# Side-chain replacements in a nanobody designed against a glyoxalase family protein

The target is a glyoxalase family protein from Actinomycetes, with the sequence: MSQTFTPYIMFPGNADEVFHYYQAIFGGELQIGHYSDVDTSKFPFDPPAEAVSHAELDGGLIHLAGGDGIAGPGRTLPPLDSDVYSFLIGLDSVPEAEALIAKLTGTGATVSMPFALAPWGDHYGQVTDRFGVMWAIVVPGTR

The starting nanobody has the sequence: DVQLVESGGGLVQPGGSLRLSCAASESITNLNIMAWYRQGPGEQRELVAVIIGIVRTYYADSVKGRFTISRDNAKNMVYLLMSNLRPEDTAVYYCNRDEKAPWGQGTQVTVSS

This is the structural model for those sequences.
Amino acid sequence: MSQTFTPYIMFPGNADEVFHYYQAIFGGELQIGHYSDVDTSKFPFDPPAEAVSHAELDGGLIHLAGGDGIAGPGRTLPPLDSDVYSFLIGLDSVPEAEALIAKLTGTGATVSMPFALAPWGDHYGQVTDRFGVMWAIVVPGTR
Amino acid sequence: DVQLVESGGGLVQPGGSLRLSCAASESITNLNIMAWYRQGPGEQRELVAVIIGIVRTYYADSVKGRFTISRDNAKNMVYLLMSNLRPEDTAVYYCNRDEKAPWGQGTQVTVSS
């Protein structure tokens, strides 16, 4: 078995919307399940029926897994956006990167850093999608 | 339906350990949620542990810190590692995806000095 790394996100109730959006943007196959698929009446937590129990998107530009978080009594779920963590996608060509960025900005993303040739020789830019997730996009230089 | 066969039970002294196994007749990769239940003498069947995907686990308070549920989708297996066993853990143990799916025969765990 080869080593793998998969970001695993506990969403604030919108995993279904976010995973379907990412499938449309990044491609791949989406497997997604909900707590309504099984009887949860004896579970030691109380999930909303419509909440995503587990989802996985793979085979396109990203591999991502997760589900909806479940708040304890008197607690709210943390938001999805972060000033600390983001994700980086490496692509083979500038036209590919520009097309991806256009798909994101055309569906509500904001440009955090314009995509351009950077001082270190790569083309690099950052966009924050409509859910608050930042995507860095890089096309490595020939060097 | 997926057939589930439990094994690994036995007689054990208090403080001992056992690992229960649940063999599935077909792929369980698409079964997001798998669980272990138990039924003690004269008691109703209760949920012991649940695993969602392969990483998220939840436990009944009575077993938290002592039991570990896991799964191996490649082998079509679900496991329950039980440690620091107590007489109150004596029961027939069952794996299932929920209470409405067909039950297997279970595996007996007896904790007795």
């Amino acid at each position: 078995m080869s080593q793998t790394f998969t970001p695993y996100i506990m969403f604030p109730g919108n995993a279904d919307e976010v995973f379907h959006y990412y499938q449309a943007i990044f491609g791949g196959e989406l497997q997604i399940g909900h707590y309504s698929d099984v009887d949860t009446s004896k579970f030691p937590f109380d999930p909303p029926a419509e909440a995503v129990s587990h989802a996985e998107l793979d085979g396109g530009l990203i591999h991502l897994a997760g589900g909806d978080g479940i708040a304890g009594p008197g607690r709210t779920l943390p938001p999805l956006d972060s000033d600390v963590y983001s994700f980086l996608i490496g692509l083979d060509s500038v036209p590919e990167a520009e097309a991806l960025i256009a798909k994101l900005t055309g569906t509500g993303a904001t440009v955090s850093m314009p995509f351009a040739l950077a001082p270190w020789g790569d083309h690099y830019g950052q966009v924050t999608d409509r859910f608050g997730v930042m995507w860095a996009i890089v096309v490595p230089g020939t060097r | 339906d997926v057939q589930l066969v439990e094994s690994g039970g036995g007689l054990v002294q208090p403080g001992g350990s056992l690992r229960l196994s649940c063999a599935a007749s077909e792929s369980i990769t698409n079964l997001n949620i798998m669980a272990w239940y138990r039924q003690g003498p004269g008691e109703q069947r209760e949920l012991v542990a649940v695993i969602i995907g392969i990483v998220r686990t939840y436990y009944a308070d009575s077993v938290k810190g002592r039991f570990t549920i896991s799964r191996d989708n490649a082998k079509n297996m679900v496991y329950l590692l039980m440690s620091n066993l107590r007489p109150e853990d004596t029961a027939v143990y069952y794996c299932n995806r929920d209470e409405k799916a067909p039950w297997g025969q279970g595996t007996q765990v007896t904790v007795s000095s």

Residues are numbered sequentially along each chain, without an antibody numbering scheme. The site on the target comprises strand residues, including Tyr8, Met10, Ser53 and His54, the helical Tyr35 and Asp37, and a loop running from Val38 to Phe45. The nanobody's CDR2 faces the strands and neighbouring aromatic rings, while its CDR3 lies against the loop.

All structures and effects come from a prediction model and its scoring of the interface; nothing is measured. Each variant is built on and compared with the baseline, the best design up to that point.

## Ile52Gly

Ile52 in CDR2 rests against target Tyr35 and Ser53. With glycine in its place, the variant scores far below the baseline. No reliable pose is found, perhaps because deleting the side chain leaves a cavity beside the tyrosine ring.

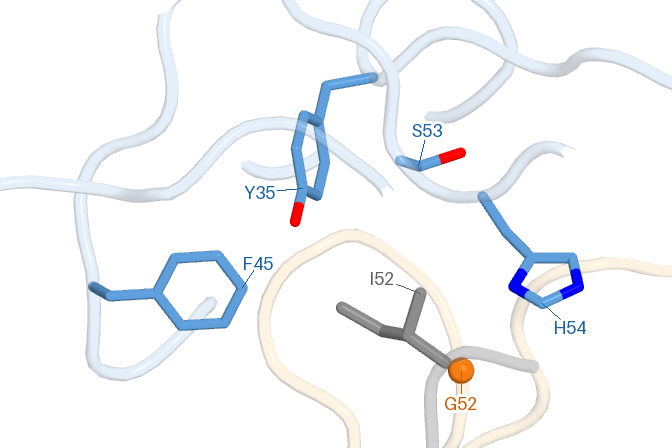
Ile52Gly is overlaid on the baseline pose near target Tyr35 and Ser53, with the old side chain gray, the new residue orange and the target blue. Here and below, any dashes link polar atoms that lie close in one sampled model; the text follows the consensus of the predictions, so the two can differ.

## Arg56Tyr and Tyr59Arg

Arg56 in CDR2 hydrogen-bonds to target Tyr8, Tyr35 and the Ser53 backbone, and lies against Tyr8 and Met10. Nearby Tyr59 only grazes target Pro44. The pair is predicted to destabilize the complex severely, and the model cannot place the binder with confidence. Loss of the arginine's network is a plausible cause, though the replacements are not separated.

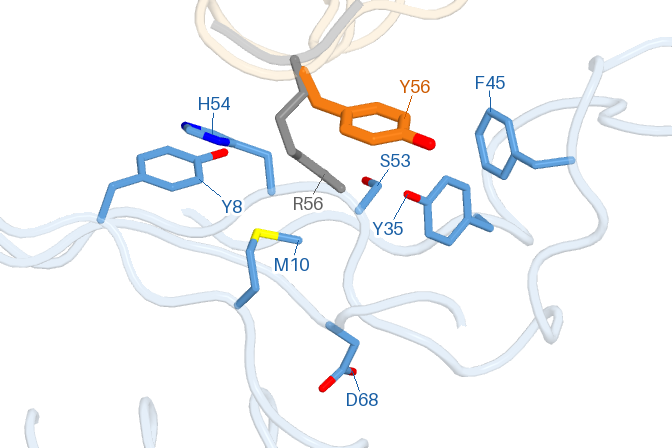
Arg56Tyr is superimposed on the baseline pose among target Tyr8, Met10, Tyr35 and Ser53.

## Lys100Arg

Lys100 in CDR3 leans on target Asp39. Arginine here is expected to enhance affinity, and the variant becomes the baseline. Arg100 touches both Val38 and Asp39 and hydrogen-bonds to the Asp37 backbone, although binder Asp98 stops packing against Asp39. The guanidinium group probably helps by offering more reach and more hydrogen-bond donors while keeping a positive charge beside this acidic stretch.

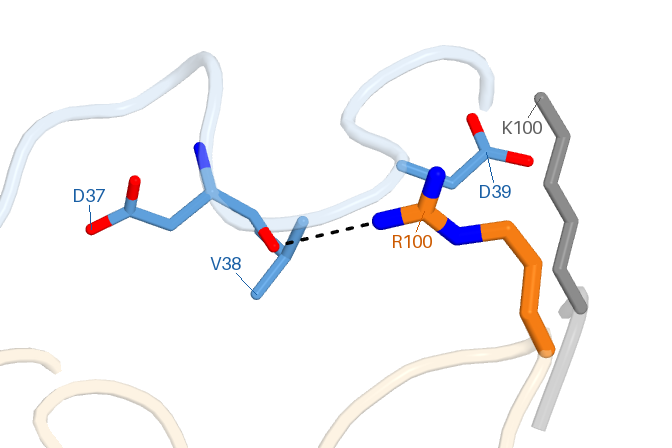
Lys100Arg appears with target Asp37, Val38 and Asp39.

## Val55Lys and Asp98Leu

Val55 in CDR2 contacts target Tyr8, while Asp98 in CDR3 touches target Val38 and hydrogen-bonds to the Asp39 backbone. The variant is far inferior by the score. Its binding mode is unresolved. Leucine cannot accept a side-chain hydrogen bond and lysine brings charge to a nonpolar contact, so either could be responsible.

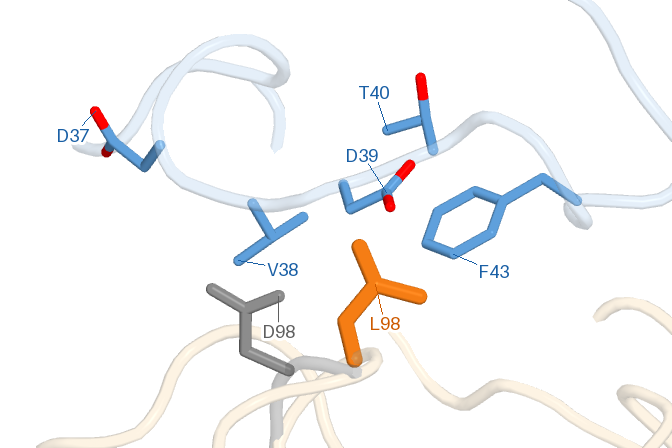
Asp98Leu is laid onto the baseline pose beside target Val38 and Asp39.

## Ile52Leu and Gly53Ala

In this baseline, binder Ile52 meets target Tyr35, Phe45 and Ser53, and the adjacent Gly53 brushes target His54. Together the replacements are computed to be highly unfavorable. Leu52 retains only Tyr35, and Ala53 settles against His54. Binder Arg56 gives up its packing on Tyr8 and gains a hydrogen bond to the Asp68 backbone. CDR2 may be seated differently, but neither replacement can be blamed alone.

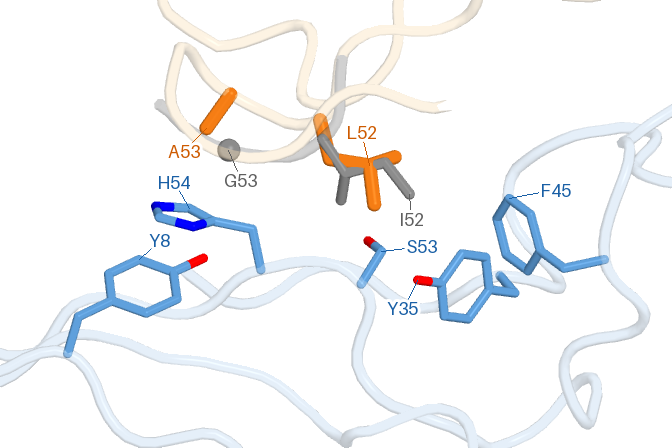
Ile52Leu and Gly53Ala are shown with target Tyr35, Phe45, Ser53 and His54.

## Gly53Tyr

Tyrosine now replaces binder Gly53, which makes only marginal contact with target His54. The score is essentially unchanged, and the baseline is retained. The new ring lies against target Tyr8 and His54, and binder Arg56 bonds to the Asp68 backbone, but binder Ile52 loses Phe45. These changes may offset one another.

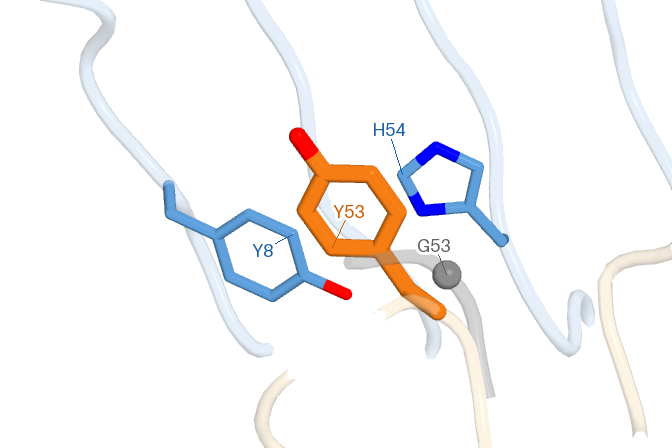
Gly53Tyr is drawn beside target Tyr8 and His54.

## Ile33Val

Ile33 in CDR1 sits among target Tyr35, Val38 and Phe43. Shortening it to valine is expected to reduce affinity. Val33 keeps Val38 and Phe43 but no longer reaches Tyr35, suggesting that the extra carbon helps fill this hydrophobic patch. Renewed packing of binder Asp98 on target Asp39 does not compensate.

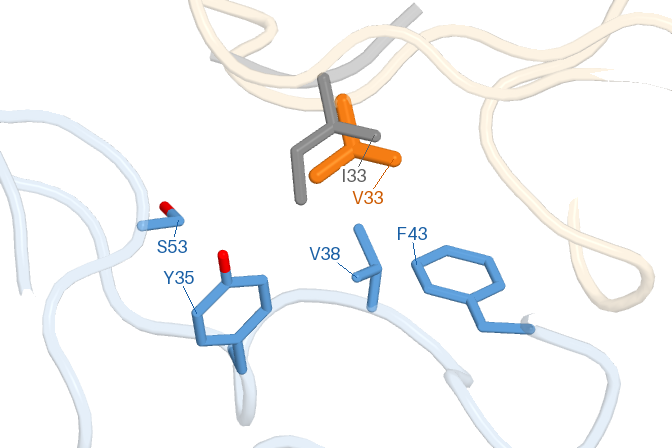
Ile33Val is shown amid target Tyr35, Val38 and Phe43.

## Asp98Glu

Binder Asp98, which touches target Val38 and bonds to the Asp39 backbone, is lengthened by one methylene group. The variant falls far below the baseline in score. No dependable pose emerges. Since the charge is conserved, the likely problem is geometry, with the carboxylate overshooting its backbone partner.

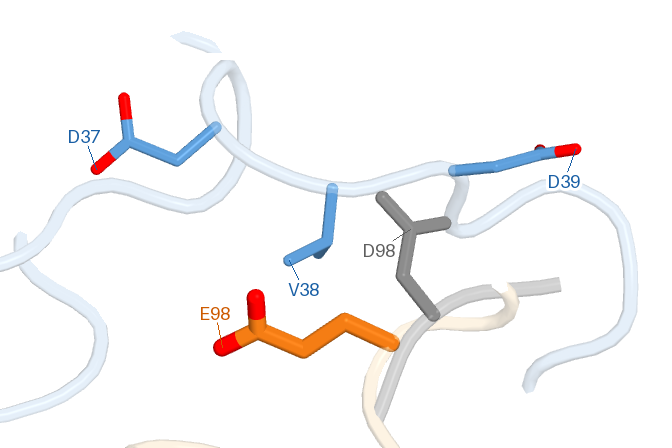
Asp98Glu is overlaid on the baseline pose next to target Asp37, Val38 and Asp39.

## Arg56His

Histidine replaces binder Arg56, here lying against target Tyr8 and Met10 and bonded to Tyr35 and the Ser53 backbone. The predicted result is strong destabilization of the complex. The binder's placement becomes uncertain, presumably because a short, mostly neutral imidazole cannot span the same partners.

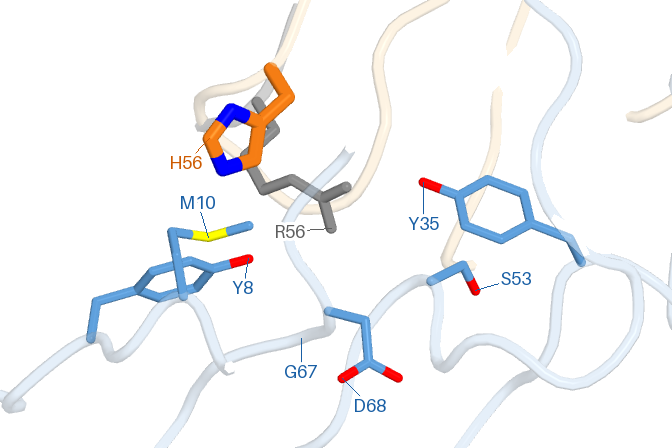
Arg56His is superimposed on the baseline pose near target Tyr8, Met10, Tyr35 and Ser53.

## Ile52Met and Val55Leu

Binder Ile52 contacts target Tyr35, Phe45 and Ser53, and binder Val55 contacts target Tyr8. Exchanging both is expected to reduce affinity sharply. The model yields no trustworthy arrangement. Both replacements stay hydrophobic but lose β-branching and reach farther, so shape may be at fault at either position.

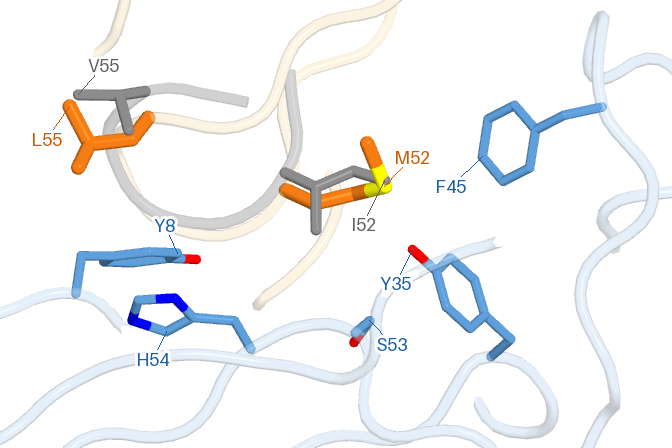
Ile52Met and Val55Leu are laid onto the baseline pose with target Tyr8, Tyr35, Phe45 and Ser53.

## Ile54Pro

Ile54 in CDR2 has no persistent contact with the target. Proline is computed to be favorable, and this variant is carried forward as the baseline. Pro54 rests on target Tyr8 and His54, and binder Glu99 gains contact with target Asp39. Proline stacks well on aromatic rings and restricts the backbone, so it may both add an interface contact and hold CDR2 in a suitable turn.

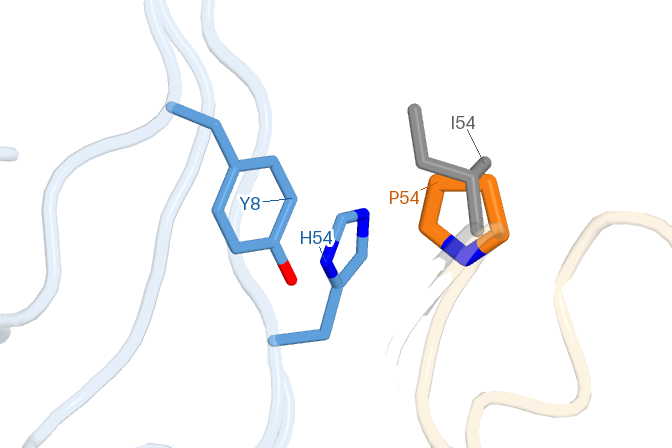
Ile54Pro is pictured with target Tyr8 and His54.

## Met34Leu and Ile52Val

Met34 in CDR1 makes no lasting target contact, whereas binder Ile52 touches target Tyr35, Phe45 and Ser53. The double variant is superior by the score and becomes the baseline. Leu34 also stays clear of the target. Val52 keeps Tyr35 and Ser53 but loses Phe45, and binder Arg56 loses its hydrogen bond to Tyr35. These contacts do not explain the gain, which cannot be assigned to either replacement. Valine does preserve the β-branch that glycine, leucine and methionine lack.

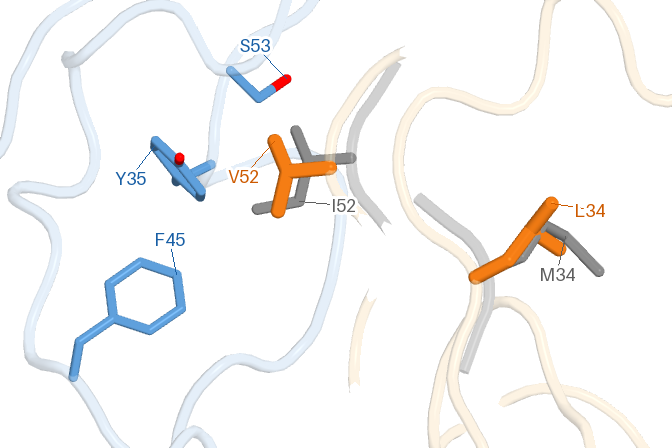
Met34Leu and Ile52Val are shown with target Tyr35, Phe45 and Ser53.

## Arg56Ile and Tyr59Trp

Binder Arg56 now bonds to target Tyr8 and the Ser53 backbone while lying against Tyr8 and Met10; binder Tyr59 still skims target Pro44. This pair scores below the baseline. Ile56 touches only Met10, Trp59 remains peripheral, and framework Leu47 loses target Lys42. The missing hydrogen bonds are a likely cause, although tryptophan may contribute.

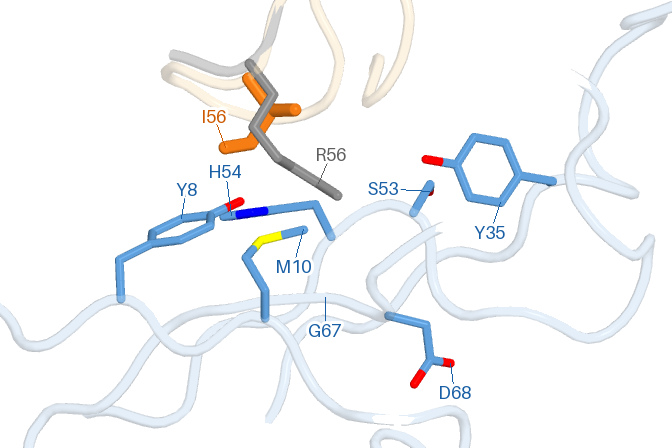
Arg56Ile is drawn among target Tyr8, Met10 and Ser53.

## Gly53Ser

Binder Gly53, still in faint contact with target His54, becomes serine. The replacement is predicted to destabilize the complex. The new residue touches His54 and forms hydrogen bonds involving backbone atoms with Tyr8 and His54, yet binder Pro54 loses its contact with His54. The added bonds may come at the cost of the proline's fit.

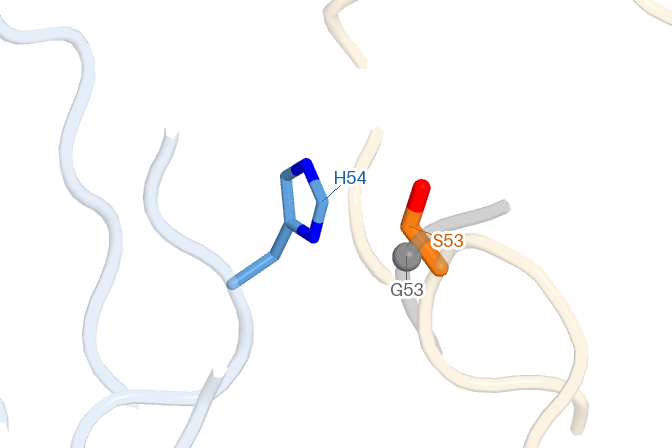
Gly53Ser appears beside target His54.

## Gly53Phe

Phenylalanine replaces the same binder glycine at the edge of target His54. By the score, the variant is much inferior. Phe53 lies against His54, while binder Asn32 and Arg56 gain hydrogen bonds to target Ser53 and the Asp68 backbone, respectively. However, Pro54 again loses His54, and Arg56 loses its bond to Tyr8. Bulk alone is a poor explanation, because tyrosine is tolerated in the earlier baseline with Ile54. A side chain here may instead compete with Pro54.

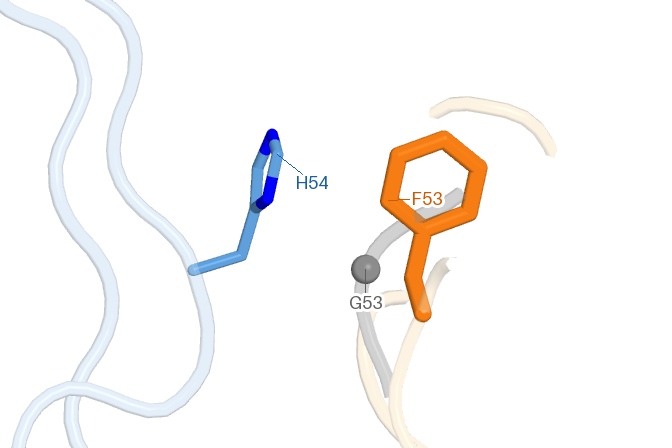
Gly53Phe is shown next to target His54.

## Arg56Met

Methionine replaces binder Arg56, which packs against target Tyr8 and Met10 and bonds to Tyr8 and the Ser53 backbone. The effect is computed to be unfavorable. Like isoleucine, Met56 retains only Met10. A long, flexible chain is apparently insufficient without the guanidinium group.

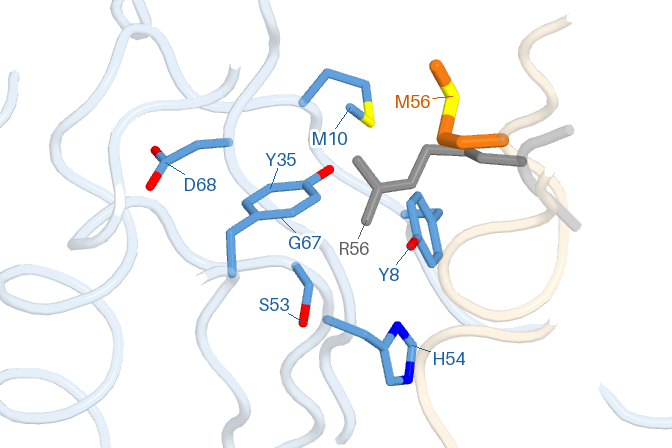
Arg56Met is pictured with target Tyr8, Met10 and Ser53.

## Arg56Pro

Binder Arg56, with the same contacts to target Tyr8, Met10 and Ser53, becomes proline. A large reduction in affinity is predicted. No pose is assigned with confidence. Proline lacks both reach and hydrogen-bond donors, and it may also distort the backbone here.

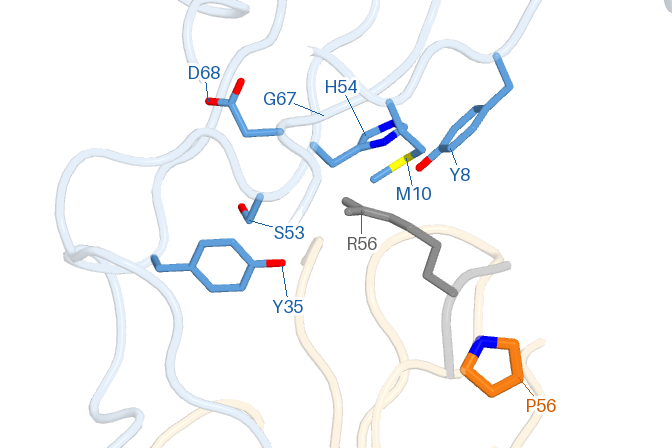
Arg56Pro is overlaid on the baseline pose near target Tyr8, Met10 and Ser53.

## The resulting design

The best design carries Met34Leu, Ile52Val, Ile54Pro and Lys100Arg. It scores far above the starting nanobody, and its interface is predicted with confidence.

Its sequence is: DVQLVESGGGLVQPGGSLRLSCAASESITNLNILAWYRQGPGEQRELVAVIVGPVRTYYADSVKGRFTISRDNAKNMVYLLMSNLRPEDTAVYYCNRDERAPWGQGTQVTVSS

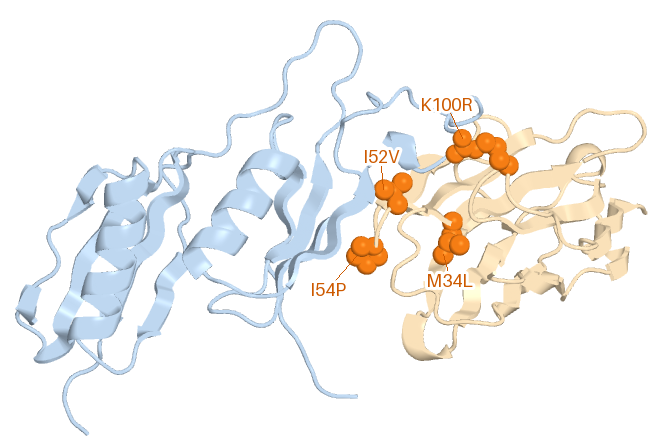
The final complex is shown with the target pale blue, the binder pale orange and the side chains that differ from the start as orange spheres.

## What the target wants from a binder

At the target's strands, the predictions favor arginine at binder position 56, lying against Met10 and hydrogen-bonding to Tyr8 and the Ser53 backbone. They also favor proline at 54, against target Tyr8 and His54, preceded by glycine at 53.

The target's hydrophobic patch around Tyr35, Val38 and Phe43 appears to suit β-branched side chains: isoleucine at binder position 33, and isoleucine or valine at 52, the latter tested only alongside Leu34. Binder Leu47, Val50 and Tyr58 cover target Phe43 and Phe45, but are untested. Along target Asp37 to Asp39, the predictions favor backbone hydrogen bonds from a short aspartate at binder position 98 and an arginine at 100. Binder Glu99, also untested, forms a salt bridge with target Lys42.

The modelled results argue against replacing binder Arg56, lengthening Asp98, shortening Ile33, removing the β-branch at 52, or placing serine or phenylalanine just before Pro54. New contacts that displace existing ones offer no assured gain in predicted affinity.